User: The target is the phage tail assembly chaperone G from Lactobacillaceae, and the binder is an antibody Fv, numbered sequentially along each chain.
Target sequence: MTKRIELKLKDKNGKTKTYVQTTITARKRLEFLDFDTAARKATYNMKQFYEEEVRLVANLFANKGVTEDMIWDGMNALTMDDELQVIINAVTGADSPNWNPVDPSVLETLETVSTD
Starting VH and VL, the first baseline: VH: QVQLQESGPGLVKPSETLSLTCTVSGGSALSPGRDWGWIRQPPGKGLEWIGSISFVGLTTYNPSLKSRVTISVDTSKNQFSLKMNSMTAADTAVYYCARLRLPFKNTDSDLGESFRTYWGQGTLVTVSS VL: QSALTQPPSVSGAPGQRVAISCTGSSAYLGDGNYVHWYQQLPRTAPKLLIYGTSKRPSGVPDRFSGSQSGTSASLVITGLQPEDEADYFCQSSDFDTFVIVFGTGTKVTVL

Predicted starting complex, target first:
């Protein structure tokens, strides 16, 4: 099943452009899982948390020319949390009605094996 | 204003599966910087955390319950759910859903309403033959 | 068994000071762990009273304060009032496993 992830940003002229990603590597998904782990260890203050979130989302669309500044400037601050969360849920699989999340310890095991 | 409401059966037979749903209103389920959890309280006893689902959709479970618990989310309905298999009389409790906050560094931690903790009203689940 | 232990009860007269301890292993009460405290009035859901070890949410009176030293956290109520009669729970999490634990609970009685 092809997973489609959309990011909608207003350009400097106020026109909305939709960026589409259909290929998410396992590495990119692991980066979001690492983000969750780091947040739970009190790694970030609130500003740093949002900066890391925006960096990770921009990286999902880097091959489409999306930068962090395009997100900061092109999203409505009043809806940004919800819009970014839709994207994050799609990357991690949390938006599937029958999805059962993978235990973080299993993902650590997979990462260890892949580096050998 | 975020509100959480538990729904599901109040009576479950021994050995059967409990299914509860938490409906979130006034905000999105799995919002960044938050955890969404299930906690239970047997009558007259303390609070026991069952499990949580993180803002990236990963679950963690109480090790004593892990073998029979599943937490899931349906973002299209703004809901997260609990399934608990093999219910016994010892599982009789008030079941709460809750939004819990992440631990942010250096106590810029008055984050306003976006990261405020919320609990549902609780629903009594009785396991009876 | 709970990994966080609290005294089962404490009591005080109106206007007095009471303290509730929360003790456990360094996995839950070490450097960098945050402790939250909840107040539970009879037949109601728990309410967040203290977060991040020592911070009060808006609307919580300043007679409630929290602190942590070593593997022990403490909730202090000064100027005890009849409406403070409730159950109180501490809560923390393990930074390695992310398991969340609640303390055993303390009933505060106002004499």
């Amino acid at each position: 099943m092809t997973k489609r992830i959309e990011l909608k940003l207003k350009d400097k002229n106020g026109k909305t452009k939709t960026y589409v990603q259909t290929t998410i590597t396992a590495r990119k998904r692991l980066e979001f899982l690492d983000f969750d782990t780091a947040a739970r260890k009190a790694t970030y203050n609130m500003k740093q948390f949002y900066e890391e979130e925006v960096r990770l989302v921009a990286n999902l669309f880097a091959n489409k020319g999306v930068t962090e500044d395009m997100i900061w400037d092109g999203m409505n601050a009043l809806t940004m949390d919800d819009e970014l969360q839709v994207i994050i849920n799609a990357v991690t699989g949390a938006d599937s009605p029958n999805w059962n999340p993978v235990d973080p310890s299993v993902l650590e095991t997979l990462e260890t094996v892949s580096t050998d | 204003q975020v509100q959480l409401q538990e729904s599901g059966p109040g009576l479950v037979k021994p050995s059967e599966t409990l299914s509860l749903t938490c409906t979130v209103s006034g905000g999105s389920a799995l919002s960044p910087g938050r955890d969404w959890g299930w906690i239970r309280q047997p009558p007259g006893k303390g609070l026991e955390w069952i499990g949580s689902i993180s803002f990236v959709g990963l679950t963690t479970y109480n090790p004593s319950l892990k073998s029979r618990v599943t937490i899931s989310v349906d973002t299209s309905k703004n809901q997260f759910s609990l399934k608990m298999n093999s219910m016994t009389a010892a599982d009789t409790a008030v079941y709460y859903c809750a939004r819990l906050r992440l631990p942010f560094k250096n106590t810029d931690s008055d984050l306003g309403e976006s990261f405020r903790t919320y609990w549902g009203q609780g629903t009594l689940v009785t396991v009876s033959s | 068994q709970s990994a966080l232990t609290q005294p089962p009860s404490v009591s005080g007269a109106p206007g007095q000071r009471v303290a509730i301890s929360c003790t456990g292993s360094s996995a839950y009460l070490g450097d960098g762990n945050y402790v939250h405290w909840y107040q539970q009035l009879p037949r109601t859901a728990p309410k967040l009273l203290i977060y991040g070890t020592s911070k009060r949410p808006s609307g919580v009176p300043d007679r409630f304060s929290g602190s942590q030293s070593g593997t022990s956290a403490s909730l202090v109520i000064t100027g005890l009032q009849p409406e403070d009669e409730a159950d109180y729970f501490c809560q923390s999490s393990d930074f390695d496993t992310f398991v969340i634990v609640f303390g055993t609970g303390t009933k505060v009685t106002v004499l």
All structures and binding effects here are computed inferences, not laboratory observations.
Round 1 makes two mutations in CDR-H2 of VH: phenylalanine 55 to tyrosine and leucine 58 to valine. What happens?

Model: Predicted affinity falls sharply, so the baseline stays. In it, Phe55 packs against the target's Phe35, Asp36 and Phe49, and its backbone hydrogen-bonds to Gln85; Leu58 rests on Val102. The variant's modelled placement is too uncertain to read new contacts. Tyrosine's added hydroxyl may suit this largely nonpolar spot poorly, but the two mutations can't be separated.

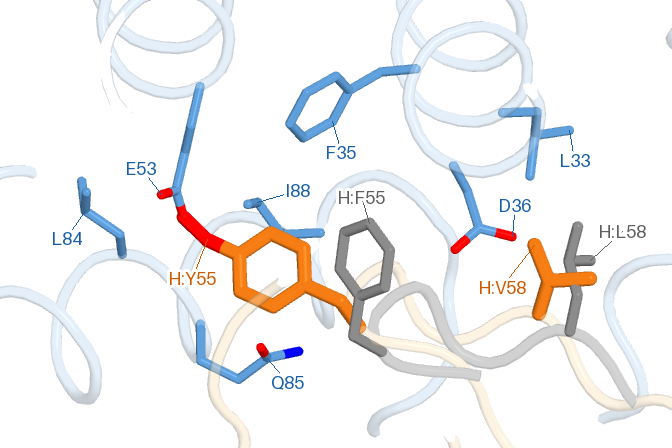
VH phenylalanine 55 to tyrosine and leucine 58 to valine near the target's Leu33, Phe35, Asp36 and Gln85; old side chains gray, new ones orange, target residues blue. In every panel, a dashed line is a polar contact in that particular model; some don't hold up in repeat predictions, and the text doesn't count them.

User: Round 2 pairs VH leucine 102 to asparagine, in CDR-H3, with VL phenylalanine 98 to proline, in CDR-L3.

Model: Computed binding goes down by a wide margin, and the baseline is kept. VL Phe98 had packed on the target's Thr37, Arg40 and Lys41, while VH Leu102 only grazed Ala39, Arg40 and Phe49. Again the model offers no reliable placement for the replacements. A plausible reason is that proline lacks the broad aromatic face that covered those residues, though asparagine 102 could share the blame.

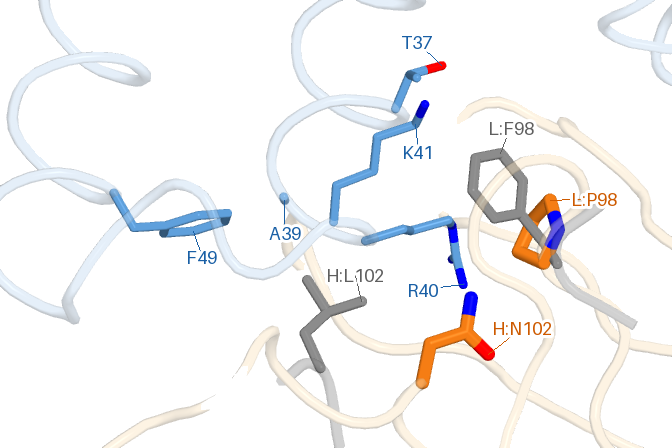
VL phenylalanine 98 to proline and VH leucine 102 to asparagine, with the target's Thr37, Arg40, Lys41 and Phe49.

User: In round 3, VH aspartate 35 to leucine (CDR-H1) comes with leucine 58 to serine (CDR-H2).

Model: This one scores above the baseline in the predictions, and both mutations are carried forward. Asp35 formed a salt bridge with the target's Arg40; Leu35 packs on that arginine instead. Leu58 packed on Val102, whereas Ser58 makes only slight contact with Leu33, Asp36, Arg40 and Val102. Nothing in these contacts clearly explains the gain, and neither mutation can claim it alone.

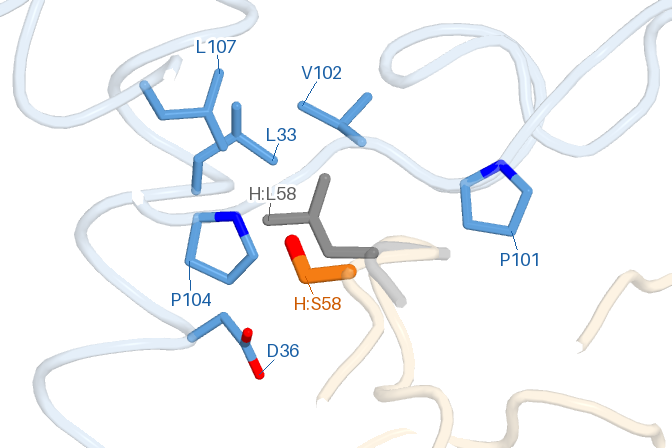
VH leucine 58 to serine beside the target's Leu33, Asp36, Val102 and Pro104.

User: Round 4 has one mutation, VH serine 114 to phenylalanine in CDR-H3.

Model: Predicted affinity rises, and Phe114 joins the baseline. Ser114 had hydrogen-bonded to the target's Asp81; Phe114 gives that up and packs on Met46 and Tyr50. Elsewhere, the Val56 backbone loses its hydrogen bond to Thr92. With no other mutation present, the gain belongs to this one. The likely reason is that a large nonpolar side chain suits a methionine and a tyrosine better than a small polar one does.

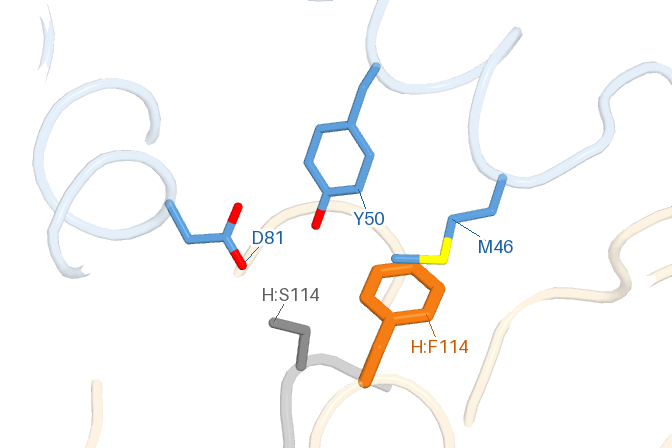
VH serine 114 to phenylalanine, shown with the target's Met46, Tyr50 and Asp81.

User: Round 5 changes three VH residues: proline 32 to glutamate (CDR-H1), glycine 57 to leucine (CDR-H2) and phenylalanine 114 to isoleucine (CDR-H3).

Model: Computed binding drops a long way, and none of the three is kept. Pro32 packed on the target's Phe49, Glu53, Asp81 and Gln85; Glu32 keeps only Asp81. Gly57's backbone hydrogen bond with the backbone of Val102 gives way to Leu57 packing on Ala94. Ile114 holds Met46 but not Tyr50, and VL Phe95 loses Ala42. Placing a negative glutamate beside negative Asp81 probably hurts, but the round can't isolate it.

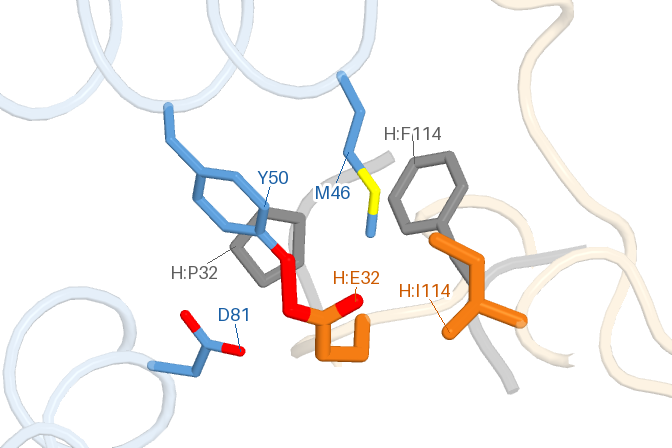
VH proline 32 to glutamate and phenylalanine 114 to isoleucine, with the target's Met46, Tyr50 and Asp81.

User: Round 6 tests VH phenylalanine 55 to tyrosine with leucine 111 to tyrosine, the latter in CDR-H3.

Model: The pair scores far below the baseline, which stands. Yet the modelled contacts are unchanged: residue 55 still packs on the target's Phe35, Asp36, Phe49 and Ile88, with its backbone hydrogen-bonded to Gln85, and residue 111 still packs on Met46. The contacts therefore don't explain the fall. One possibility is the cost of burying added hydroxyls without new hydrogen bonds.

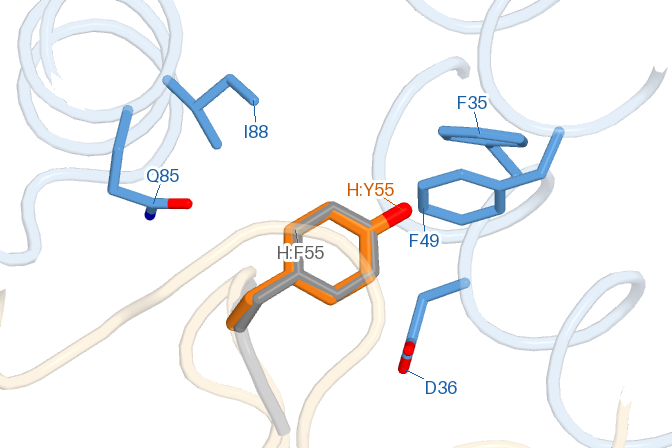
VH phenylalanine 55 to tyrosine among the target's Phe35, Asp36, Phe49, Gln85 and Ile88.

User: What about round 7, with VH isoleucine 53 to leucine and threonine 60 to leucine in CDR-H2, plus proline 103 to phenylalanine in CDR-H3?

Model: Predicted affinity falls, though not drastically, and the baseline remains. Residue 53 packs on the target's Pro101 either way. Thr60 loses its hydrogen bond to Arg40, as leucine has no polar group to replace it, which may be part of the cost. Pro103 packed on Arg40 and Ala42; Phe103 only skims Ala39 and Ala42. Leu35 now packs on Arg40, but VL Phe95 loses its backbone hydrogen bond to Lys41 and its packing on Ala42.

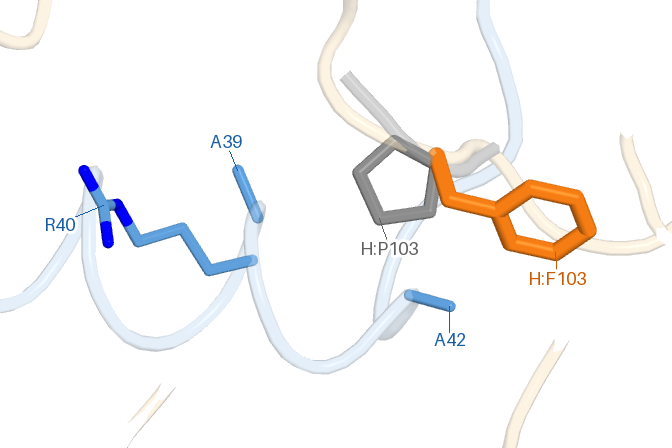
VH proline 103 to phenylalanine near the target's Ala39, Arg40 and Ala42.

User: Round 8 is VH arginine 116 to isoleucine alone, late in CDR-H3.

Model: Computed binding goes down steeply, so Arg116 stays. Neither side chain has a lasting contact with the target, yet the whole binding pose shifts. Pro32 leaves the target's Phe49 and Glu53 for Met46, Leu30 leaves Gln85, and Arg34 gains packing on Asp81 and a hydrogen bond to Gln85. The loss belongs to this mutation and looks indirect; the contacts don't show how it arises.

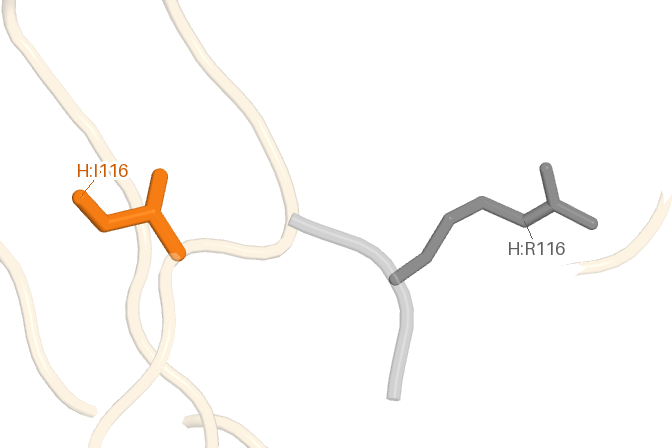
VH arginine 116 to isoleucine, with no target residue close enough to be drawn.

User: Round 9 combines VH threonine 107 to serine, in CDR-H3, with VL phenylalanine 95 to leucine, in CDR-L3.

Model: The combination scores above the baseline, and both mutations carry forward. Thr107 had no steady contact, while Ser107 packs on the target's Asn45. VL Leu95 keeps the packing on Lys41 and Ala42 but loses the backbone hydrogen bond to Lys41. Nearby, VH Leu111 gains Tyr50 as Phe114 loses it. Leucine seems nonpolar enough to preserve the packing at 95, but the source of the gain is unresolved.

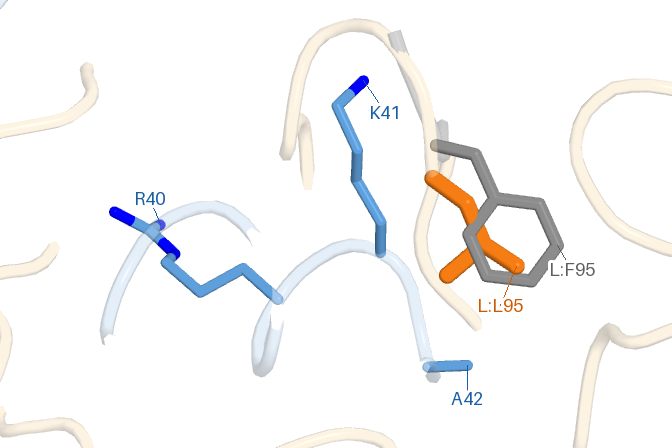
VL phenylalanine 95 to leucine beside the target's Arg40, Lys41 and Ala42.

User: Round 10 joins VH leucine 30 to phenylalanine, in CDR-H1, and VL phenylalanine 98 to valine.

Model: Predicted affinity falls heavily; the baseline holds. Phe30 actually adds packing on the target's Ala94 and Trp99 to Leu30's contact with Gln85. Val98, however, keeps only Arg40, losing Thr37 and Lys41, perhaps because it is too small to cover all three. Other contacts move too: Ser58 gains a hydrogen bond to Arg40 and Phe114 gains Tyr50 and Asp81, while Ser28 loses its hydrogen bond to Asp82 and Leu111 loses Met46 and Tyr50.

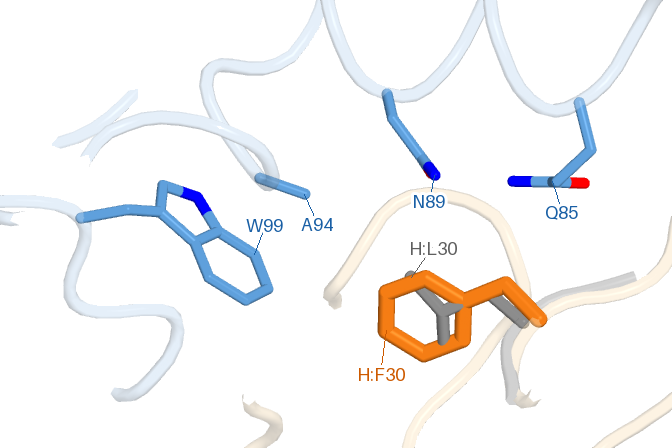
VH leucine 30 to phenylalanine, with the target's Gln85, Asn89, Ala94 and Trp99.

User: Round 11 has VH tryptophan 36 to proline (CDR-H1), VH phenylalanine 114 to isoleucine and VL threonine 53 to serine (CDR-L2).

Model: Computed binding goes up, and all three enter the baseline. Positions 36 and 53 have no steady target contact before or after. Phe114 had lost its own in round 9; Ile114 packs on the target's Tyr50, a reasonable match of nonpolar surfaces. That is the only visible improvement, and it can't be given sole credit. The same change at 114 was part of round 5's loss, but with other partners and an earlier baseline.

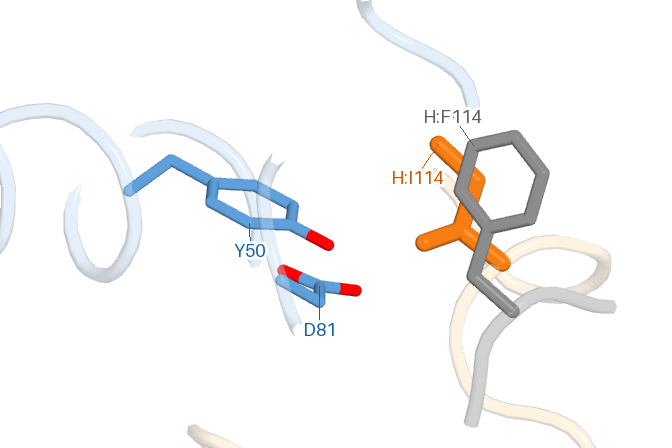
VH phenylalanine 114 to isoleucine, shown with the target's Tyr50 and Asp81.

User: Round 12 tries VH valine 56 to isoleucine, in CDR-H2, and phenylalanine 115 to proline, in CDR-H3.

Model: It scores below the baseline, which is unchanged. Ile56 packs on the target's Leu33, Asp36 and Thr92 just as Val56 did. Phe115 packed on Met46 and Tyr50, but Pro115 reaches only Met46; losing the aromatic ring is a likely part of the cost. Asp110 also loses Met46, and Leu111 and Ile114 lose Tyr50, against one gain, a Pro32 backbone hydrogen bond to Tyr50.

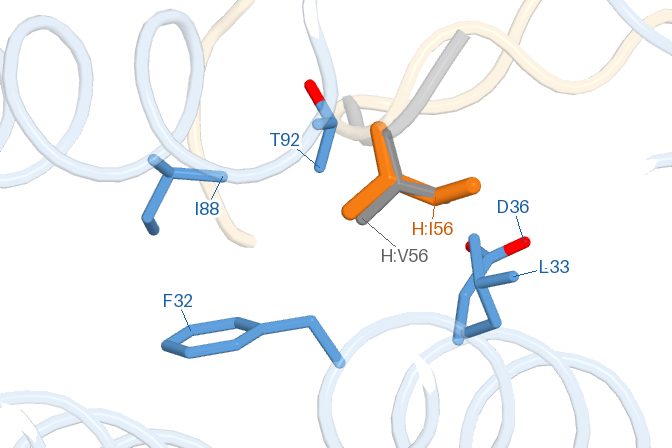
VH valine 56 to isoleucine among the target's Phe32, Leu33, Asp36, Ile88 and Thr92.

User: Round 13 changes two CDR-H1 residues of VH: leucine 30 to serine and leucine 35 to tyrosine.

Model: Predicted affinity falls by a large amount, and both leucines stay. Leu30 packed on the target's Gln85; Ser30 hydrogen-bonds to Asn89. Leu35 merely brushed Arg40, whereas Tyr35 packs on it and hydrogen-bonds to Asp36. Ser28 trades Asp82 for Gln85, Ser31 gains Gln85, and Pro32 loses Phe49 and Glu53. The new polar contacts apparently don't repay the lost packing.

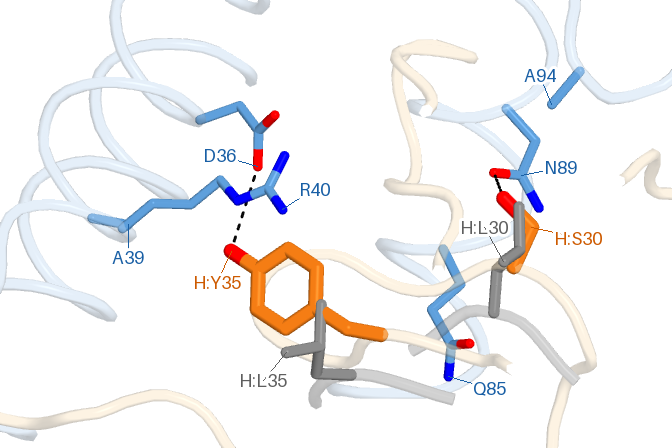
VH leucine 30 to serine and leucine 35 to tyrosine, with the target's Asp36, Arg40, Gln85 and Asn89.

User: Round 14 is VH proline 32 to asparagine with lysine 105 to arginine, in CDR-H3.

Model: Computed binding goes down, and the baseline is retained. Asn32 still packs on the target's Phe49, Glu53 and Asp81, and adds hydrogen bonds to Glu53 and Asp81 and, through its backbone, to Gln85. Arg105 repeats Lys105's packing on Ala42, Thr43, Tyr44 and Asn45 and its backbone pairing with Tyr44. The contacts don't account for the loss; polar asparagine may simply pay more than proline to shed water.

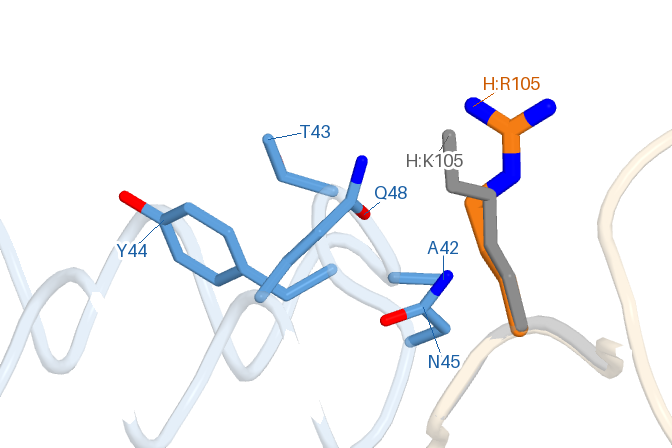
VH lysine 105 to arginine near the target's Ala42, Thr43, Tyr44 and Asn45.

User: Round 15 takes VH glycine 33 to tyrosine and leucine 35 to aspartate, both in CDR-H1, along with proline 103 to phenylalanine.

Model: This scores far below the baseline, and nothing is carried forward. Gly33 grazed the target's Phe49, while Tyr33 packs on Met46 and Tyr50. Asp35 finds no steady contact, and Phe103 keeps Arg40 but loses Ala42. Around them, Arg34 loses its salt bridge with Asp81, Leu102 loses Phe49 and Lys105 loses Asn45, though Ile114 gains Met46. Tyrosine's bulk in place of glycine may disturb its neighbors, but three mutations share the result.

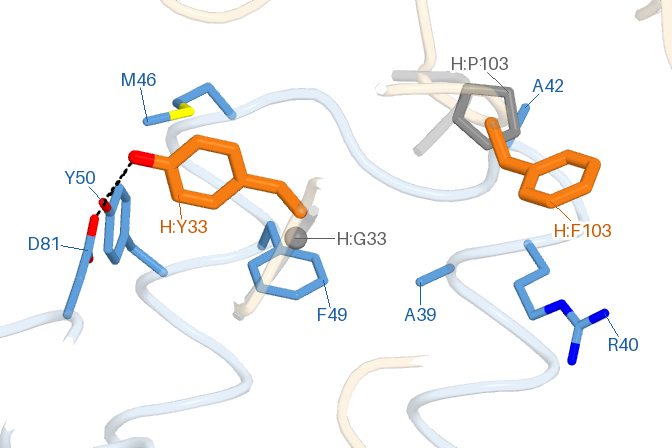
VH proline 103 to phenylalanine and glycine 33 to tyrosine, with the target's Arg40, Ala42, Met46 and Tyr50.

User: Which design is best overall, and what does this target want from a binder?

Model: The best is the baseline set in round 11, with computed binding far above the start. It carries VH Leu35, Pro36, Ser58, Ser107 and Ile114, and VL Ser53 and Leu95.
Final VH and VL: VH: QVQLQESGPGLVKPSETLSLTCTVSGGSALSPGRLPGWIRQPPGKGLEWIGSISFVGSTTYNPSLKSRVTISVDTSKNQFSLKMNSMTAADTAVYYCARLRLPFKNSDSDLGEIFRTYWGQGTLVTVSS VL: QSALTQPPSVSGAPGQRVAISCTGSSAYLGDGNYVHWYQQLPRTAPKLLIYGSSKRPSGVPDRFSGSQSGTSASLVITGLQPEDEADYFCQSSDLDTFVIVFGTGTKVTVL

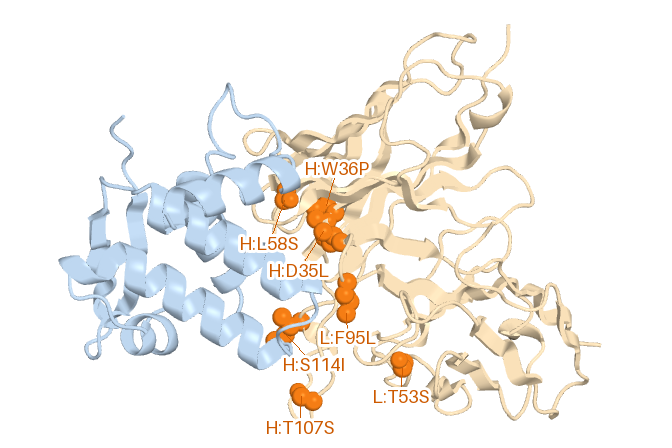
The whole final complex, target pale blue and binder pale orange, with side chains that differ from the start as orange spheres.

The predictions favor a mostly nonpolar VH surface, tied down by a few polar contacts. Phe55 is central, meeting the target's Phe35, Asp36, Phe49 and Ile88; tyrosine there fell far behind in both pairings. Near Met46 and Tyr50, keep Leu111 and Phe115 and a large nonpolar residue at 114, where phenylalanine's gain over serine is the clearest lesson.

In CDR-H1, Leu30 and Pro32 look worth keeping: every replacement tried lost, though always in company. Avoid acid at 32, close to Asp81. Leucine at 35 is favored over aspartate or tyrosine, with the same doubt. Pro103 outdid phenylalanine in two mixed rounds.

On VL, an aromatic at 98 seems to suit Thr37, Arg40 and Lys41, while leucine suffices at 95. For polar anchors, the model uses Arg34 with Asp81, VL Asp96 with Lys41, Ser54 with Asp36 and Thr60 with Arg40. Finally, leave Arg116 alone: it touches nothing on the target, yet replacing it cost a great deal.